Fitting a nanobody to a flavodoxin-like protein

A surface that mixes greasy side chains with charged and polar ones poses a chemical problem: a binder must cover the former without stranding the latter away from water. The target here, a flavodoxin-like domain-containing protein from Leifsonia, offered such a mixture across helices and strands. All structures and binding changes below came from a computer model's assessment of predicted interfaces, not from measurement.

Target sequence: MRKVIYAGTAFYTGDRISAAILEYASALARQGMSETAFVPARTVTGEFGDVEVLLGPASQLVSEPSDKDWDDIVDDEFAQHLEQSSAKLAPMRPGFLPENQATSQWDDF

Starting nanobody: QVQLVESGGGLVQVGGSLRLSCVVSGSTFGGRPIGWYRQAPGKRREMVADIFGLLFDNYAGSVKGRFTISRDNAKKTSYLQMNNVKPEDTGVYYCRLAGAKSYWGQGTQVTVSS

Numbering ran sequentially along each chain, without an antibody scheme. Initially, the nanobody's CDR1 loop lay against target Phe38, CDR2 reached the helix carrying target His81, and CDR3 touched the strands around target Phe48. Each design altered the baseline, the best nanobody so far, and was dropped unless it improved on it.

The first design, p.Phe52Tyr with p.Arg96His, looked like a step backward in the prediction. In CDR2, Phe52 had nestled against target Phe78, His81 and Leu82, while Arg96 in CDR3 formed a salt bridge with target Glu77. No reliable pose emerged, but burying a hydroxyl or giving up a positive charge could have been costly.

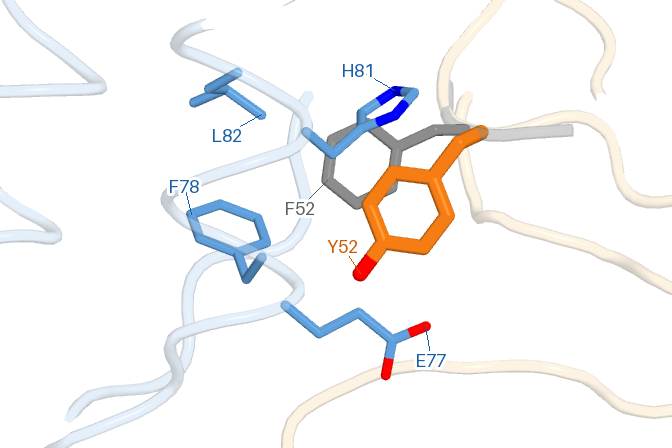
The p.Phe52Tyr substitution, with the old side chain gray, the new one orange, and target Glu77, Phe78, His81 and Leu82 blue. These views use one predicted model apiece and draw its polar contacts as dashes; the description keeps to bonds found in a majority of the models.

With p.Phe52Gln, p.Leu54Met and p.Gly99Ala in place, the nanobody was expected to bind far worse. Leu54 had hydrogen-bonded to target Glu35 through backbone, and Gly99 only grazed the target. The new pose was uncertain, leaving the lost aromatic ring at 52 as only a suspect.

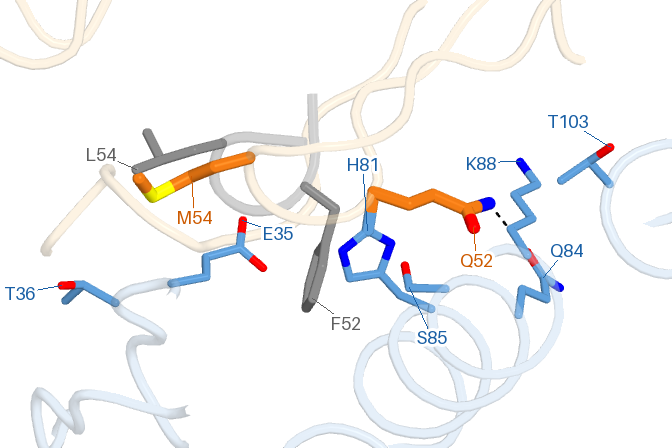
The p.Phe52Gln and p.Leu54Met substitutions near target Glu35 and His81.

Computationally, the design carrying p.Leu55Val, p.Phe56Tyr and p.Ala100Leu bound far less favorably than the baseline. Leu55 and Phe56 had supplied CDR2 packing, and Ala100 sat against target Pro40, Phe48, Gly49 and Asp50. Leucine may have crowded that spot, although no dependable structure showed it.

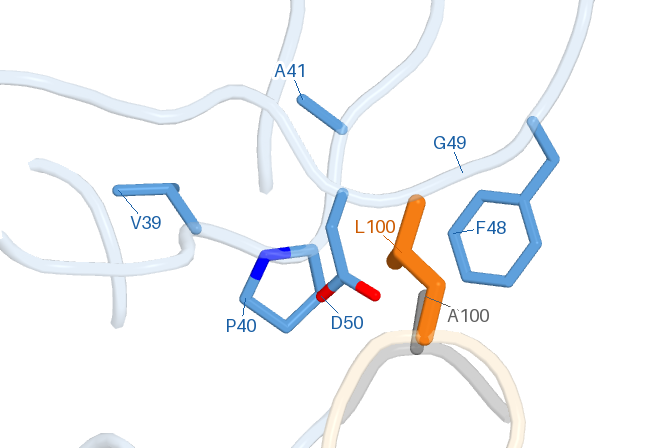
The p.Ala100Leu substitution, overlaid on the earlier pose, beside target Pro40 and Phe48.

Combining p.Thr28Arg, p.Asp50Ser and p.Ala100Arg loosened the predicted hold. Thr28 had touched target Phe38, and the binder's Asp50 had hydrogen-bonded to target His81. Two long arginines might have been hard to accommodate, but the model could not place this design convincingly.

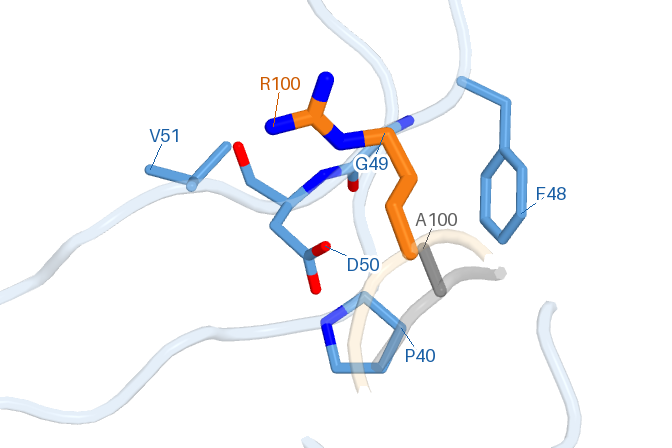
The p.Ala100Arg substitution, overlaid on the earlier pose, beside target Phe48 and Asp50.

The p.Pro33Val and p.Phe56Leu design looked like an improvement in the model and became the baseline. Val33 in CDR1 reached target His81, where proline had made no steady contact. Leu56 kept target Lys88 but traded Ser85 and Leu89 for His81 and Gln84. The pose shifted, adding a backbone-to-backbone hydrogen bond between binder Gly31 and target Phe38 while losing bonds to target Glu35 and Glu77, so the gain may have reflected the overall fit.

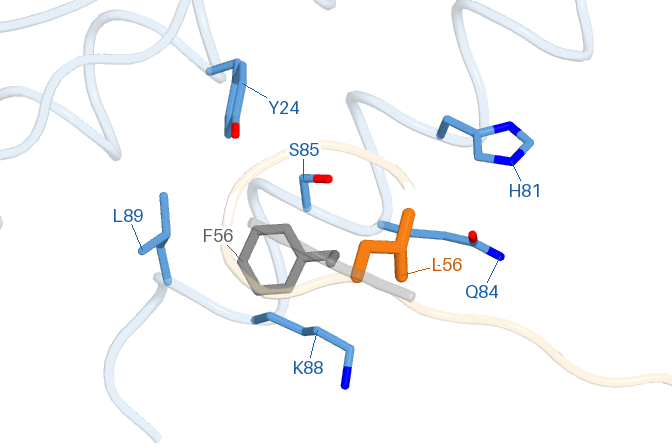
The p.Phe56Leu substitution among target His81, Gln84, Ser85 and Lys88.

With p.Val33Thr, p.Leu56Ile and p.Gly99Ile, predicted binding was far worse. These altered both new contacts with target His81 and put bulk at a flexible CDR3 glycine. Without a trustworthy pose, the cause stayed unresolved.

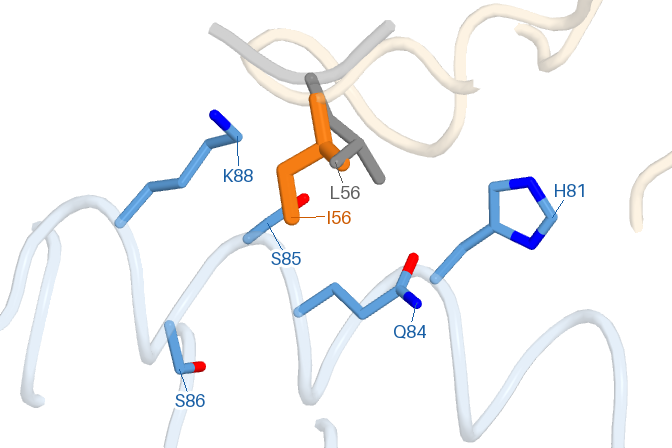
The p.Leu56Ile substitution, overlaid on the earlier pose, near target His81 and Gln84.

In the computation, the design carrying p.Leu55Gln and p.Leu56Phe bound less favorably than the baseline. The restored Phe56 lay against target Tyr24, Ser85, Lys88 and Leu89, leaving His81 and Gln84. Polar Gln55 lost leucine's hydrophobic contact with target Leu89 and found no steady replacement.

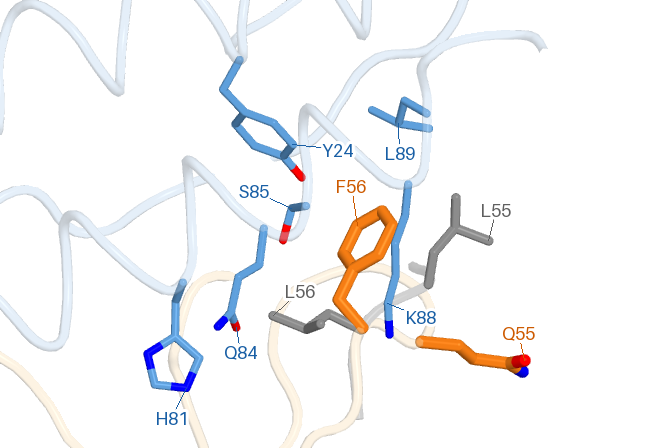
The p.Leu56Phe and p.Leu55Gln substitutions near target Tyr24, Lys88 and Leu89.

The single substitution p.Leu56Ser made the modelled hold far tighter and was carried forward. Leucine had simply rested against the helix, whereas serine hydrogen-bonded to target His81, including its backbone, and to Gln84. A small hydroxyl-bearing side chain apparently suited this polar patch. Nearby, binder Phe52 regained target Phe78, and binder Leu55 added contact with target Ser85 and a backbone hydrogen bond to Lys88.

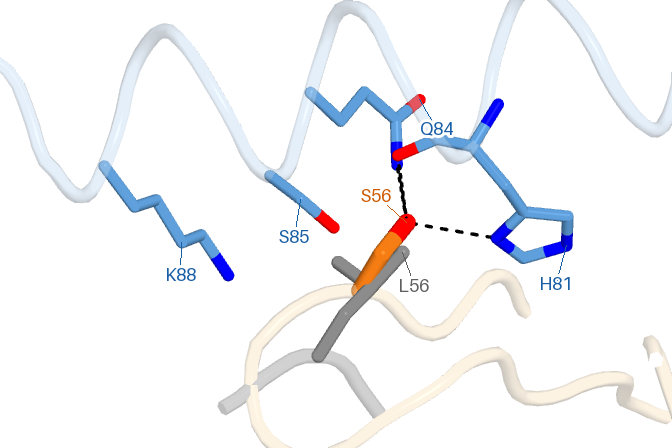
The p.Leu56Ser substitution beside target His81, Gln84, Ser85 and Lys88.

The CDR1 design p.Thr28Pro, p.Arg32Lys and p.Val33Ile looked like a predicted improvement and became the baseline. All three positions kept their target partners: Phe38 for Pro28, Phe38 and a salt bridge to Asp50 for Lys32, and Glu77, Phe78 and His81 for Ile33. Elsewhere, contacts with target Ala37 and Glu35 appeared and one with Pro40 disappeared. Proline may have stiffened the loop, but the contacts gave no clear explanation.

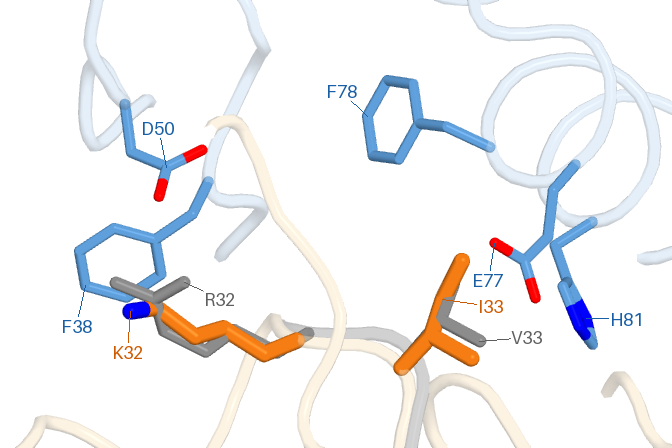
The p.Val33Ile and p.Arg32Lys substitutions with target Phe38, Asp50, Phe78 and His81.

With p.Gly31Ala, p.Asp50Tyr and p.Phe52Leu in place, the nanobody was expected to bind far worse. Binder Asp50 had sat near the like-charged target Glu77, but it also hydrogen-bonded to target His81. Disturbing that bond, Gly31's backbone pairing or Phe52's packing may have outweighed any charge relief, though the pose was unresolved.

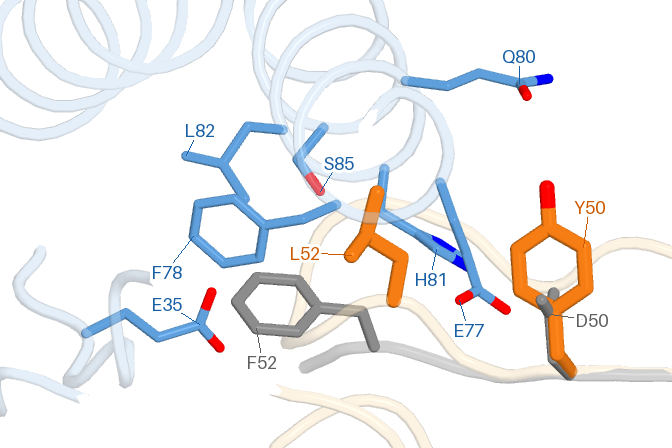
The p.Phe52Leu and p.Asp50Tyr substitutions, overlaid on the earlier pose, near target Glu77, Phe78 and His81.

Computationally, the design carrying p.Pro28Ser, p.Lys32Arg and p.Ser56Ala bound far less favorably. Positions 28 and 32 kept their contacts, but Ala56 lacked serine's hydrogen bonds, and binder Ile33 and Phe52 both left target Phe78. The missing hydroxyl seemed the likeliest cause.

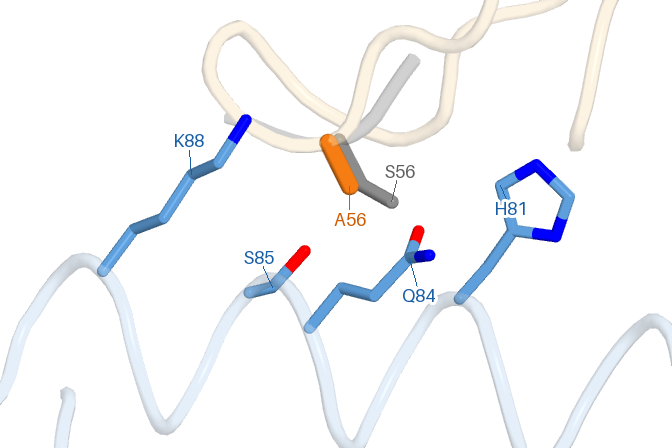
The p.Ser56Ala substitution beside target His81, Gln84 and Ser85.

Pairing p.Ser56Val with p.Asn58Ser made the predicted hold far looser. Both original CDR2 residues had hydrogen-bonded to target His81 and Gln84. Valine offered only packing, and the shorter Ser58 made no lasting contact, so two parts of one polar network vanished together.

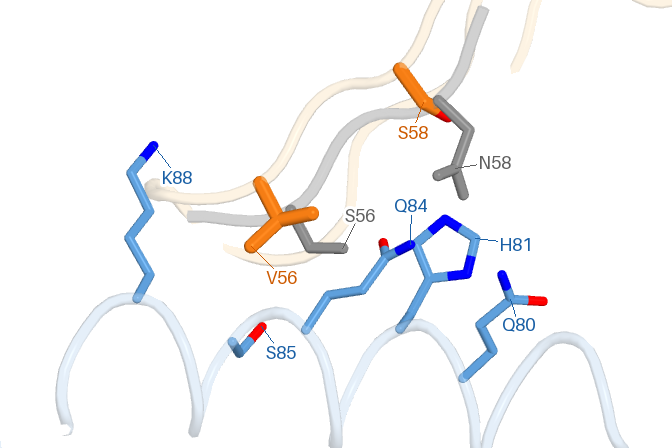
The p.Ser56Val and p.Asn58Ser substitutions near target Gln80, His81 and Gln84.

On its own, p.Gly31Asn looked like a step backward in the model. Asparagine touched target Thr36 and Phe38 and hydrogen-bonded to Thr36, but glycine's backbone pairing with target Phe38 was lost, as were CDR2 contacts with target Ala37 and Glu35. Glycine probably permitted a close approach worth more than the added side chain.

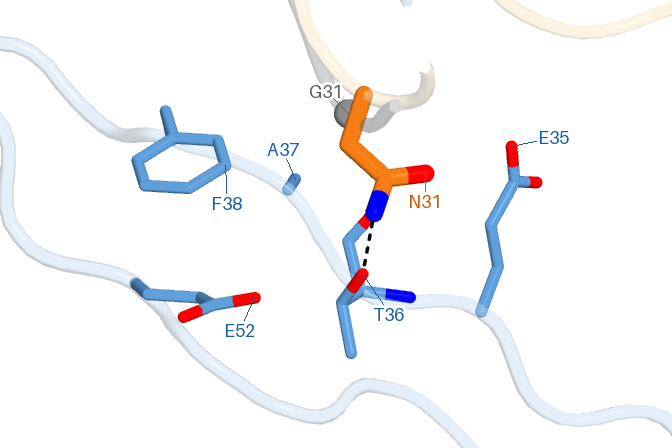
The p.Gly31Asn substitution beside target Thr36, Ala37 and Phe38.

With p.Ile51Met, p.Ser56Val and p.Ala100Pro, computed binding was far worse. Position 51 stayed peripheral, while Val56 again forfeited serine's hydrogen bonds. Pro100 kept alanine's packing but lost the backbone hydrogen bond to target Asp50, consistent with proline having no amide hydrogen to donate.

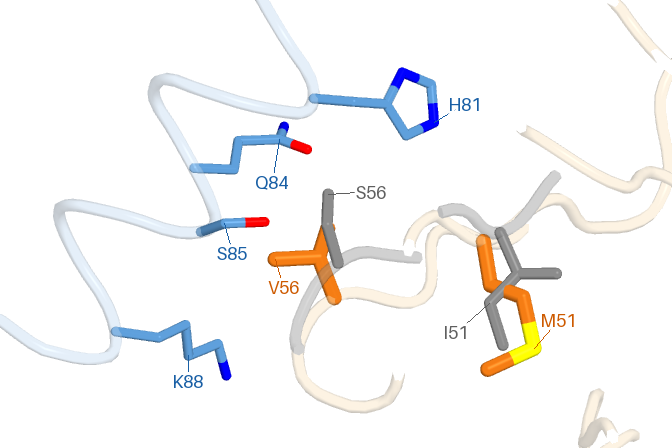
The p.Ser56Val and p.Ile51Met substitutions near target His81, Gln84 and Ser85.

The design carrying p.Lys32Arg, p.Leu54Val and p.Ala100Ile was computed to bind less favorably than the baseline. Arg32 preserved the salt bridge, but Val54 and Ile100 lost backbone hydrogen bonds to target Glu35 and Asp50, respectively. Isoleucine's extra contact with target Pro40 apparently did not compensate.

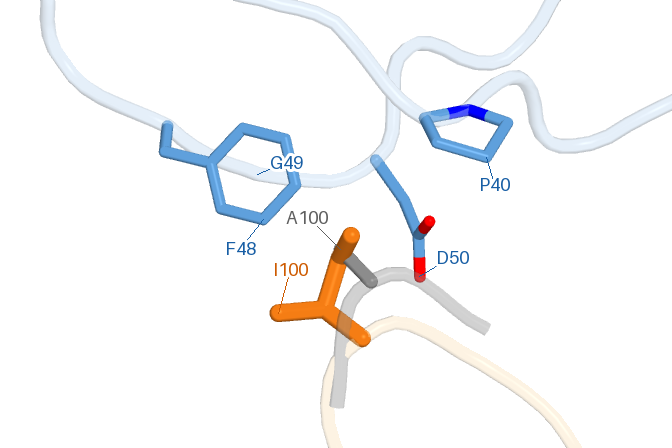
The p.Ala100Ile substitution against target Pro40, Phe48, Gly49 and Asp50.

Introducing p.Leu55Phe, p.Ser56Ala and p.Ala98Pro left the modelled hold far looser. Phe55 reached target Met33 and Pro98 leaned on target Glu77, but serine's hydrogen bonds and Phe52's contact with target Phe78 disappeared. A new salt bridge from binder Asp57 to target Lys88 did not rescue the design.

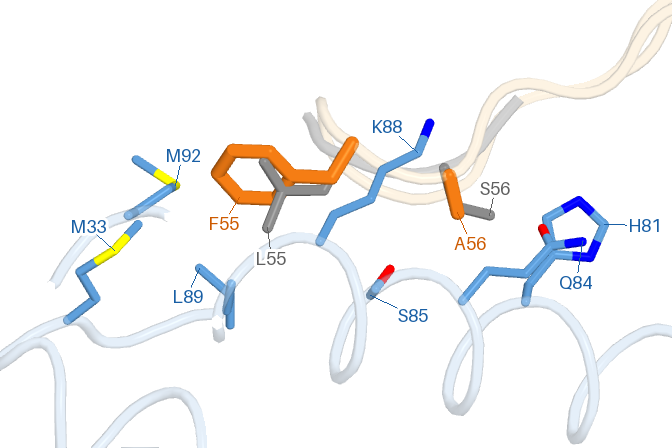
The p.Leu55Phe and p.Ser56Ala substitutions near target Met33, His81, Lys88 and Leu89.

The p.Gly30Ser, p.Asp57Thr and p.Ala98Lys design looked like an improvement in the prediction and was kept. Where alanine had hardly reached the target, Lys98 formed a salt bridge with target Asp75 and lay against Glu77, a sensible match for that acidic patch. Thr57 gained a backbone hydrogen bond to target Gln84, while Ser30 remained peripheral. Binder Leu54 and Asn58 each lost a hydrogen bond, and no single substitution could be credited.

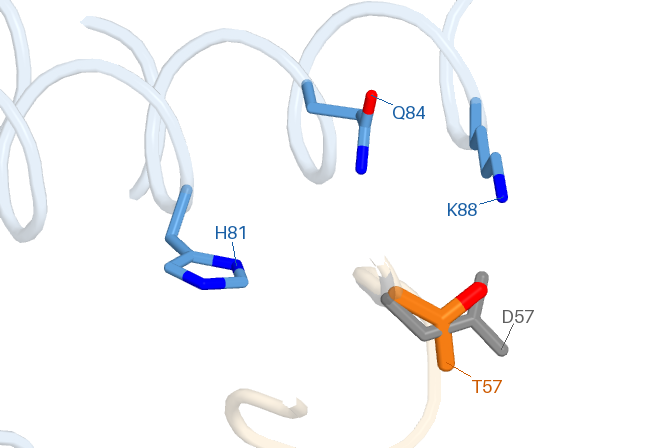
The p.Asp57Thr substitution beside target His81, Gln84 and Lys88.

That design was the best overall, with predicted binding far better than at the start. It carried p.Thr28Pro, p.Gly30Ser, p.Arg32Lys, p.Pro33Ile, p.Phe56Ser, p.Asp57Thr and p.Ala98Lys.

Final nanobody: QVQLVESGGGLVQVGGSLRLSCVVSGSPFSGKIIGWYRQAPGKRREMVADIFGLLSTNYAGSVKGRFTISRDNAKKTSYLQMNNVKPEDTGVYYCRLKGAKSYWGQGTQVTVSS

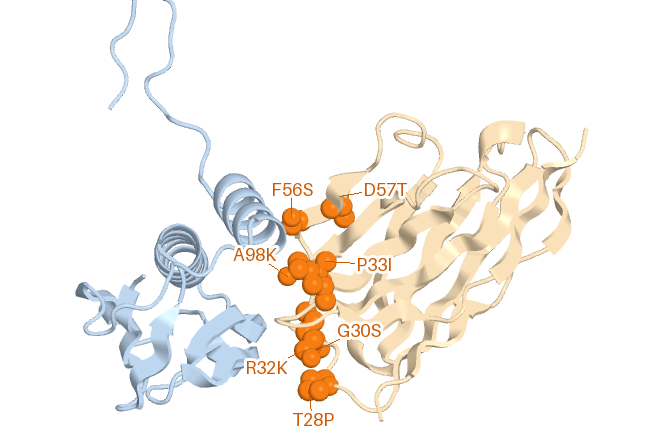
The final complex, with the target pale blue, the binder pale orange and side chains that differ from the start as orange spheres.

For this target, the predictions favored a polar network around its His81 and Gln84, centered on a small serine at binder position 56 and supported by binder Asp50, Thr57 and Asn58. Beside it they favored hydrophobic packing from Ile33, Phe52 and Leu55, and positive side chains at 32, 96 and 98 facing target Asp50, Glu77 and Asp75, respectively. Against the strands, they preferred the binder's small Gly31 and Ala100, which allowed backbone hydrogen bonds. The changes to avoid were removing the hydroxyl at 56, enlarging 31 or 100, and replacing Phe52, although only positions 31 and 56 were ever tested alone.